Scientist: The starting design is a nanobody against a bacterial ribbon-helix-helix protein of the CopG family. How does it sit?

Target: MNTVSVRLSAEELKKIRALSKQEGKGKSTVVRELIREGFIYKSLQAYREGRRSIGTLAQDLGISISATIDLLANFGIEAPVTYDDYLESVETLQRLK

Starting nanobody: QVQLVESGGGLVQPGGSLRLSCAASGSNVAINPMGWYRQAPGKQRELVAHITINFEPDYADSVKGRFTISRDNAKNTVYLQMNSLKPEDTAVYYCNERPLLFRLLFGGSLGGYGSWGQGTQVTVSS

Folding the sequences together gives this model.
Amino acid sequence: MNTVSVRLSAEELKKIRALSKQEGKGKSTVVRELIREGFIYKSLQAYREGRRSIGTLAQDLGISISATIDLLANFGIEAPVTYDDYLESVETLQRLK
Amino acid sequence: QVQLVESGGGLVQPGGSLRLSCAASGSNVAINPMGWYRQAPGKQRELVAHITINFEPDYADSVKGRFTISRDNAKNTVYLQMNSLKPEDTAVYYCNERPLLFRLLFGGSLGGYGSWGQGTQVTVSS
Repeated sequence: MNTVSVRLSAEELKKIRALSKQEGKGKSTVVRELIREGFIYKSLQAYREGRRSIGTLAQDLGISISATIDLLANFGIEAPVTYDDYLESVETLQRLK
Repeated sequence: QVQLVESGGGLVQPGGSLRLSCAASGSNVAINPMGWYRQAPGKQRELVAHITINFEPDYADSVKGRFTISRDNAKNTVYLQMNSLKPEDTAVYYCNERPLLFRLLFGGSLGGYGSWGQGTQVTVSS
């Protein structure tokens, strides 16, 4: 684990303390969780906006293609219906190359 | 409907080990944040361990090096391996699930902390 120092406003600290109390978590845990959620959110936005392929999204999130398809479905984002559909899409693209 | 079923609690001597299980249905353990919480009599419920996608698990300072959270995606199950148990670990242990990006969907804090199991008692006593 590495350390990075940032300055936080009084308002940011107040929100972190409130979440810490409400959720029964340490303040450092809350901060890490918020950062991780932000990364995940930005990755999903990039995919939805066509700036990332589903394969790149899965790699960025560190999960399987199958889990990525399930994740996208949970947020109502268009994706291959099944993992088999993804595999067929990859094979088709490779043949067109 | 998310359902969480905890098991594996019991009575154990100090220094002993237990493995808790949380079987989930209606939620994908591979995607959704999962955690173990505990509540001792007269105390507030506190986070013990938490796991999410793409990142190392988080632990309360009091259990680091002794407890390990893990998951089996094929069984849709989360585990808490508890080693070197101490009397202060005595509590009811609860499994918790939340939708990924919960705060985005619900605008921050929600009462009830997502979906919860019924709890399993762990008692560490000589």

Colleague: It has no reliably predicted position on the target. Every structure and binding change here is computed by a model rather than measured. Numbering is sequential along each chain, without an antibody scheme, and each trial alters the parent, meaning the best design so far.

Scientist: Take L104G/L105A, trimming two CDR3 leucines with no known partners. Which direction does predicted affinity move?

Colleague: It stays about where it was. The binder remains unplaced, so this says little about either leucine, and the parent stands.

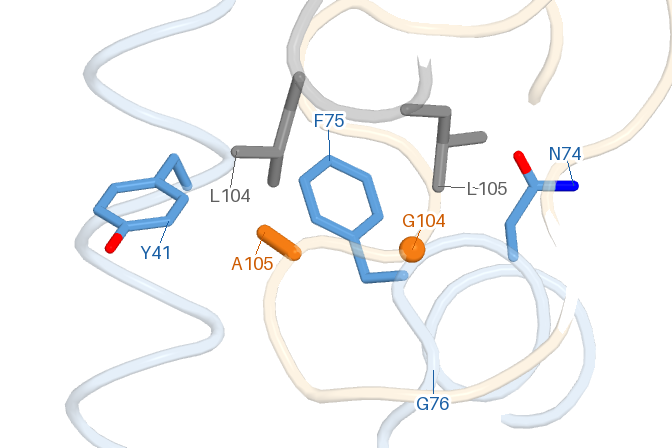
L104G/L105A near target Tyr41, Asn74 and Phe75, with the old binder laid onto the new pose, old side chains gray, new ones orange and target residues blue. The close-ups each come from a single predicted structure, whose polar contacts are dashed; the text counts only contacts that most of the models share.

Scientist: F55Y adds a hydroxyl to a CDR2 ring whose contacts are also undefined. True or false: predicted binding weakens?

Colleague: False; it is predicted to bind about as well. No dependable pose emerges, and the change is set aside.

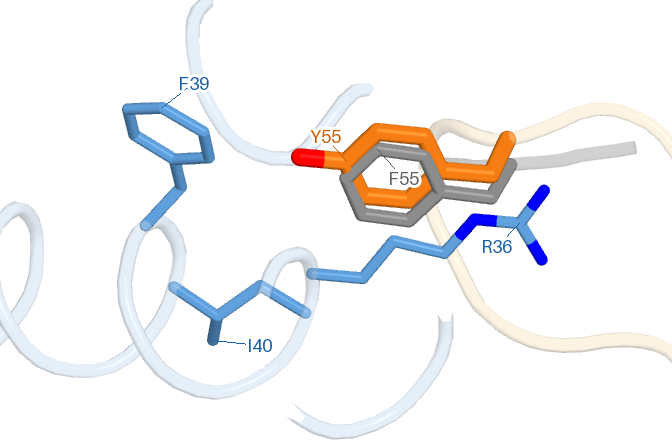
F55Y with target Arg36, Phe39 and Ile40.

Scientist: I31Y/N54F puts aromatic rings in CDR1 and CDR2, replacing residues without established contacts. Is the prediction better, worse or a tie?

Colleague: Worse, so both are dropped. Extra ring surface does not settle the binder here, and there are no trustworthy contacts to explain the decline.

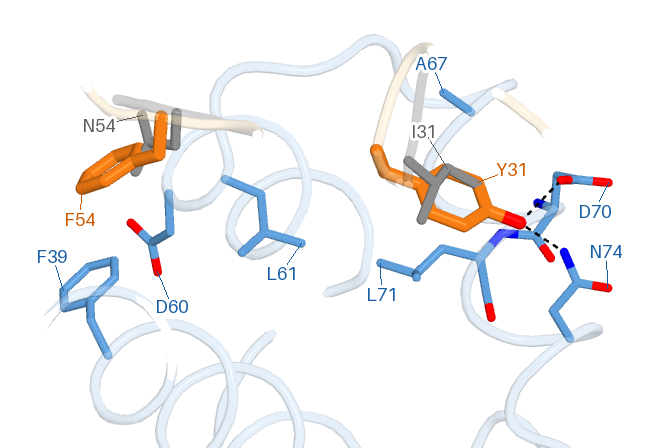
I31Y/N54F with target Phe39, Leu61, Asp70 and Leu71.

Scientist: S109G removes a CDR3 side chain with no assigned partner. Where does modelled affinity go?

Colleague: Essentially nowhere. Glycine allows more backbone freedom, but the pose stays uncertain and the parent is unchanged.

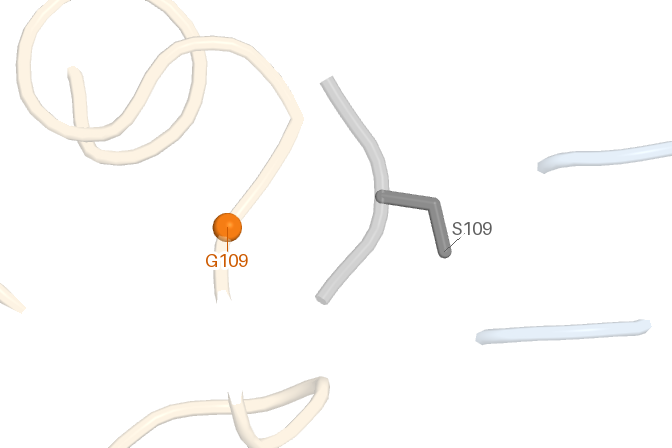
S109G, with the old binder laid onto the new pose and no target residue close enough to draw.

Scientist: N28K gives CDR1 a positive charge, again where contacts are unknown. True or false: the binder is expected to hold less well?

Colleague: False; the prediction is roughly level. The binder still finds no definite seat, so Asn28 stays.

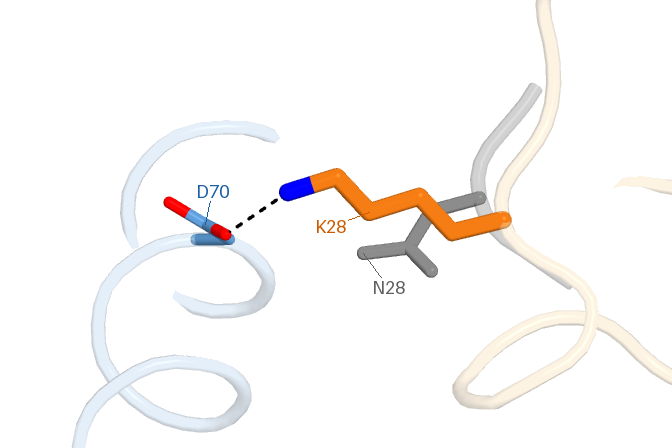
N28K with target Asp70.

Scientist: D58E/R98M lengthens a CDR2 acid and removes a CDR3 charge, neither with a settled partner. How would you tag the prediction: better, worse or tie?

Colleague: Worse, and neither is kept. With the binder still unplaced, the cause could be either change.

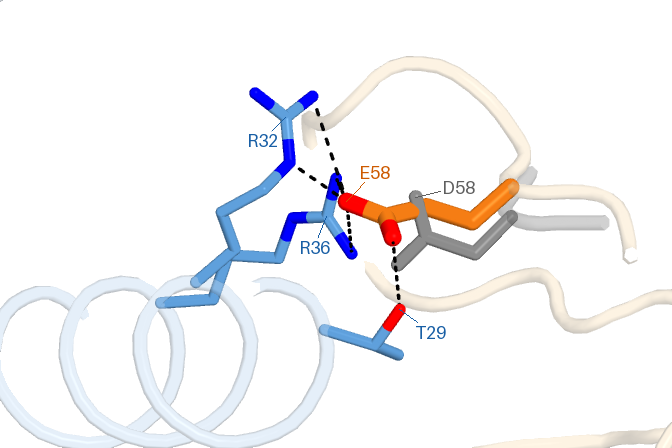
D58E with target Thr29, Arg32 and Arg36.

Scientist: I53F/L101R replaces two aliphatic residues of unknown contacts, giving CDR2 a ring and CDR3 a positive charge. Which way does predicted affinity move?

Colleague: Upward, and this becomes the parent. There is now a credible pose. The binder's Phe53 rests against target Ile40, Leu61, Ile63 and Leu71. Its Arg101 forms salt bridges with target Glu23, Glu33 and Glu37 and a backbone hydrogen bond to Glu37, despite the like charge of target Lys25 nearby. A ring on a hydrophobic patch and a cation among acids both make sense, though their contributions cannot be separated.

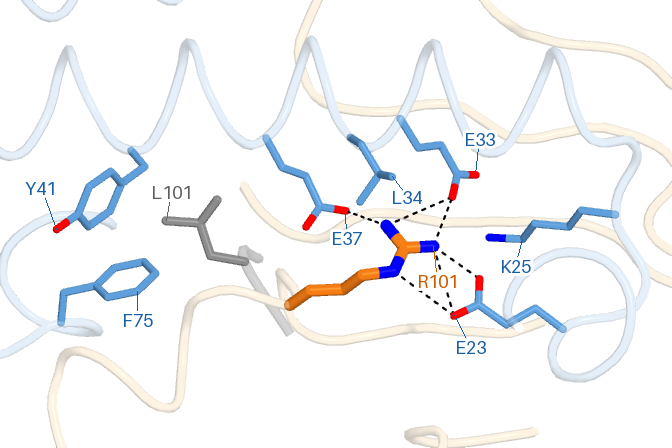
L101R with target Glu23, Lys25, Glu33 and Glu37.

Scientist: Now F55Y/S109G together. Phe55 lies against target Arg36, Phe39 and Ile40, while Ser109 makes no lasting contact. True or false: modelled binding falls below the parent's?

Colleague: False; it is predicted to bind better, and both changes carry forward. Tyr55 keeps target Arg36 and Ile40 but leaves Phe39, and Gly109 has no steady partner, so contacts do not explain the gain. Each change tied alone earlier; perhaps they need a seated binder, or each other, to matter.

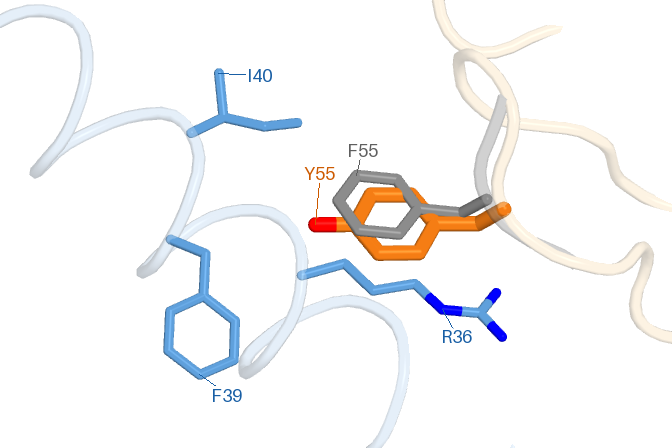
F55Y with target Arg36, Phe39 and Ile40.

Scientist: Consider N54G/R101K. Asn54 sits against target Gly62 and hydrogen-bonds to its backbone, and Arg101 pairs with the target's glutamates. Better, worse or tie in the prediction?

Colleague: Worse, so the parent stays. The pose shifts, and Gly54 only grazes target Leu61 and Gly62. Lys101 lies on target Phe75 and hydrogen-bonds to the Asn74 backbone, while the binder's Arg103 takes over target Glu23 and Glu33. Since those acids still have a partner, the lost asparagine bond may matter, but neither change is isolated.

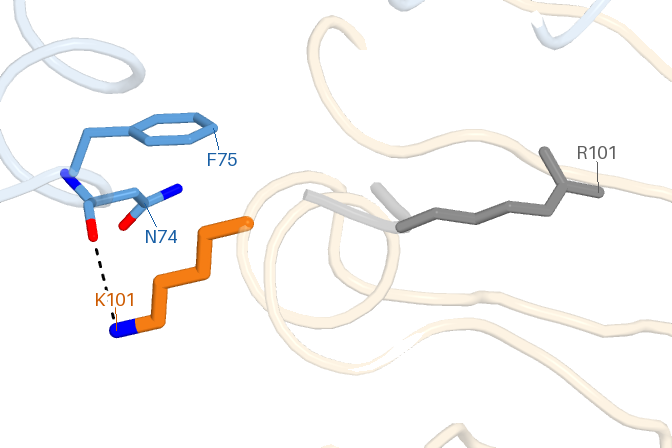
R101K with target Asn74 and Phe75, the old binder laid onto the new pose.

Scientist: A30G/N54S shrinks two residues. Ala30 in CDR1 brushes target Ile63 and Ala67, and Asn54 has its bond to Gly62. What happens to expected affinity?

Colleague: It drops sharply, and the pair is rejected. The pose becomes unreliable again. Serine may be too short to reach the target backbone, or glycine may loosen CDR1.

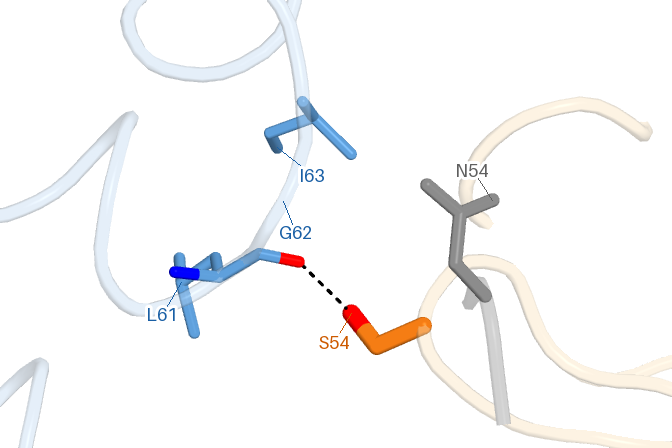
N54S with target Leu61, Gly62 and Ile63.

Scientist: F102Y/L105F enlarges two CDR3 residues. Phe102 contacts target Glu37, Ile40, Tyr41, Leu44 and Phe75, and Leu105 leans on Tyr41. True or false: predicted binding is weaker?

Colleague: True, it is predicted to bind less well, and the parent remains. Neither new ring keeps a stable contact. The added bulk may fit poorly beside target Tyr41, though either change could be responsible.

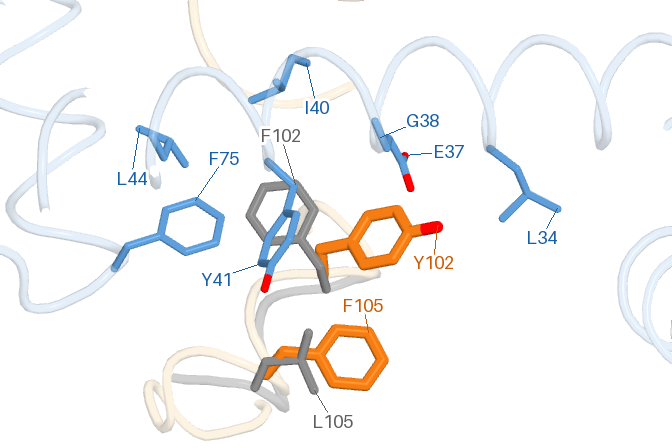
F102Y/L105F with target Glu37, Ile40, Tyr41, Leu44 and Phe75.

Scientist: In P33V/T52L, the binder's Pro33 in CDR1 has no regular partner, and its Thr52 in CDR2 just reaches target Ile40. Which tag does the prediction earn: better, worse or tie?

Colleague: Better, making this the parent. Val33 only skims target Glu33 and Glu37, and Leu52 still just reaches Ile40. Elsewhere, binder Ile31 gains target Asn74, and binder Gln44 hydrogen-bonds to the target's Lys21 backbone. Binder His50 loses its hydrogen bond to target Glu33, and Phe102 leaves target Ile40 and Leu44. With so little direct contact, the benefit may come from reshaping the loops.

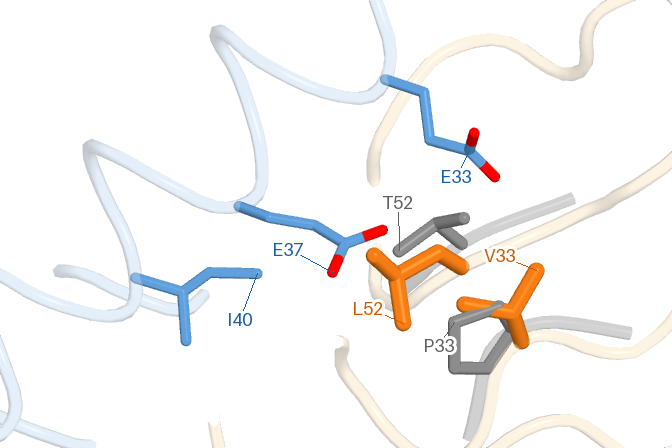
P33V/T52L with target Glu33, Glu37 and Ile40.

Scientist: Take A30L/D58S. Ala30 lightly touches target Ile63 and Ala67, while Asp58 rests on target Thr29 and forms salt bridges with Arg32 and Arg36. Where does computed affinity head?

Colleague: Far downward, so neither is adopted. Leu30 packs more fully against target Ile63 and Ala67, but Ser58 merely grazes Thr29 and Arg36, and the salt bridges vanish. Removing an acid from between two arginines is a plausible cause, although Leu30 could contribute.

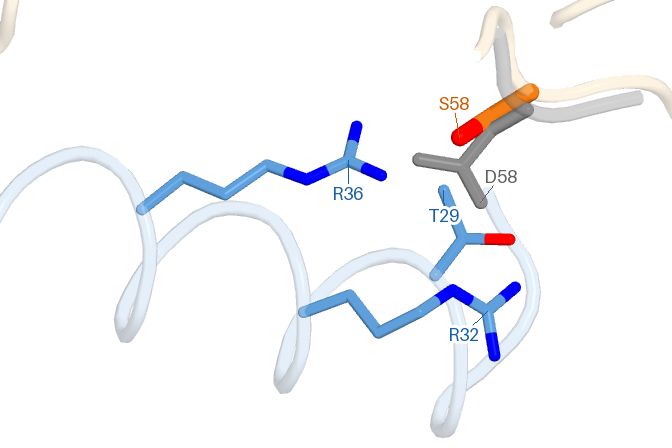
D58S with target Thr29, Arg32 and Arg36.

Scientist: A30L/L52G pairs the same enlargement of Ala30 with removal of the Leu52 side chain, which skims target Ile40. True or false: modelled binding suffers?

Colleague: True, and heavily in the prediction; the parent holds. Leu30 only brushes target Ala67 and Asp70, and Gly52 has no steady contact. Binder Asn28 loses its hydrogen bond to target Asp70, and Ile31 trades Ala67 and Asp70 for Phe75. Leu30 may displace CDR1, or Leu52 may be needed to brace the loops.

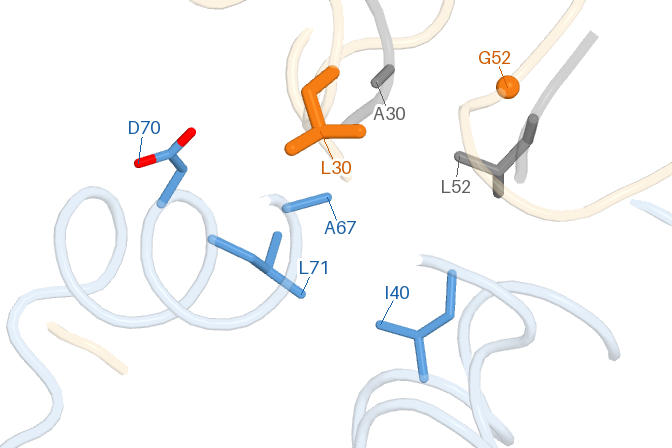
A30L/L52G with target Ile40, Ala67, Asp70 and Leu71.

Scientist: Next, I31Q/R103I. Ile31 lies against target Ala67, Asp70, Leu71 and Asn74. Arg103 contacts target Asn74 and Phe75, hydrogen-bonding to the former. Is the prediction better, worse or tied?

Colleague: Much worse, and both are discarded. Gln31 touches target Asp70 and hydrogen-bonds to the Leu71 backbone, while Ile103 keeps only Phe75. Binder Asn28 loses its bond to Asp70, and binder Phe106 comes off target Arg48 and Phe75. The new hydrogen bond probably cannot repay the lost packing and the missing arginine.

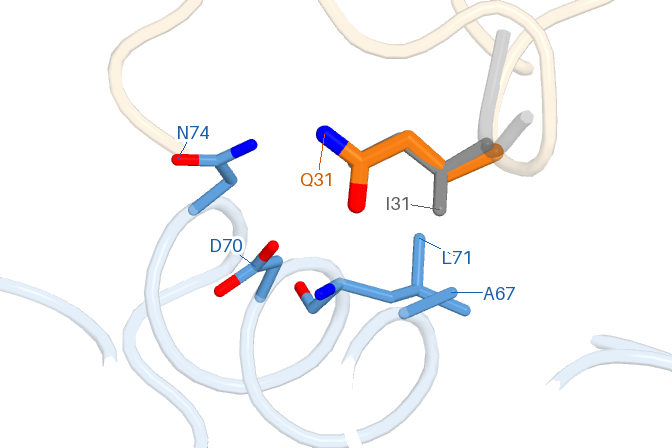
I31Q with target Ala67, Asp70, Leu71 and Asn74.

Scientist: F102H puts a smaller, polar ring in place of Phe102, which now rests on target Glu37 and Tyr41. Which direction does predicted affinity take?

Colleague: Upward, so it is kept, even though His102 makes no lasting contact. The pose shifts: binder Asn54 gains hydrogen bonds to the backbone of target Asp60 and Leu61, while Ile31 leaves target Asn74 and Arg101 leaves Glu23 and Lys25. Tyr102 also lost contact, in a pair predicted to be worse, so letting go is not enough. The smaller ring may allow the loops to seat differently.

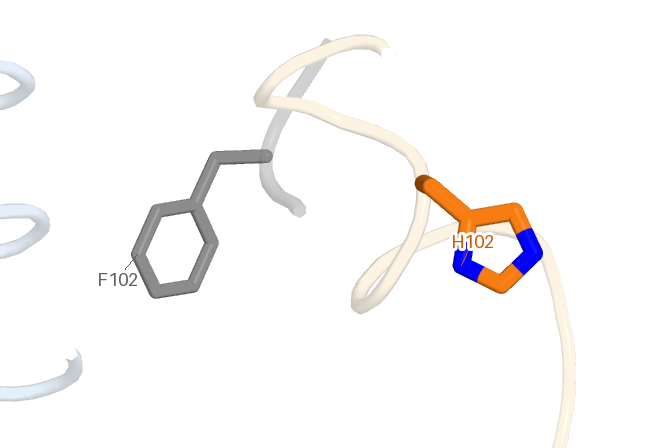
F102H, with the old binder laid onto the new pose and no target residue close enough to draw.

Scientist: Which design comes out best overall?

Colleague: That one, carrying P33V/T52L/I53F/F55Y/L101R/F102H/S109G. Its predicted binding is far better than the start's, and its interface is modelled with confidence.

Final nanobody: QVQLVESGGGLVQPGGSLRLSCAASGSNVAINVMGWYRQAPGKQRELVAHILFNYEPDYADSVKGRFTISRDNAKNTVYLQMNSLKPEDTAVYYCNERPLRHRLLFGGGLGGYGSWGQGTQVTVSS

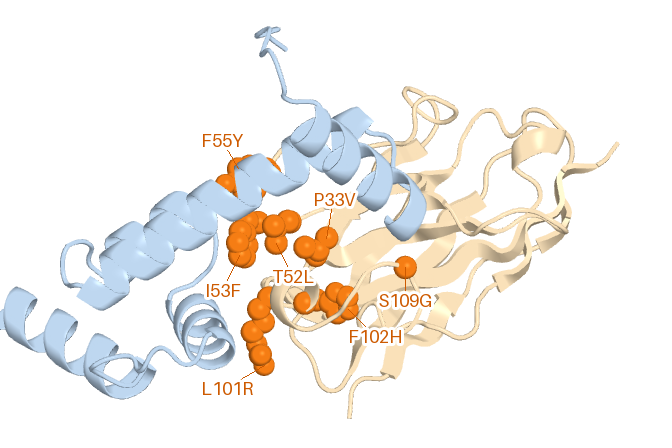
The whole final complex, with the target pale blue, the binder pale orange and side chains that differ from the start as orange spheres.

Scientist: So what does this target want from a binder?

Colleague: The predictions favor hydrophobic packing flanked by matched charges. The binder's Phe53 covers target Ile40, Leu61, Ile63 and Leu71, supported by aliphatic Ile31 on Ala67, Asp70 and Leu71, Leu100 on Ile40 and Phe75, and aromatic Tyr55 on Arg36 and Ile40.

The target's Arg32 and Arg36 suit an acid, the binder's Asp58. Its glutamates suit arginines: binder Arg98 meets Glu33 and Glu37, and Arg103 meets those and Glu23, while Arg101 ends up by target Asn74 and Phe75. Backbone bonds secure the edges, joining binder Asn54 to target Asp60 and Leu61, Leu47 to Gly24, and Leu110 to Gln22.

The predictions also favor histidine over phenylalanine at binder position 102, apparently for an indirect reason. They discourage resizing the binder's Ala30, replacing its Ile31, Asn54 or Asp58, stripping Leu52, removing its CDR3 arginines, or enlarging positions 102 and 105 together. Those warnings all come from paired changes, so none convicts a single residue.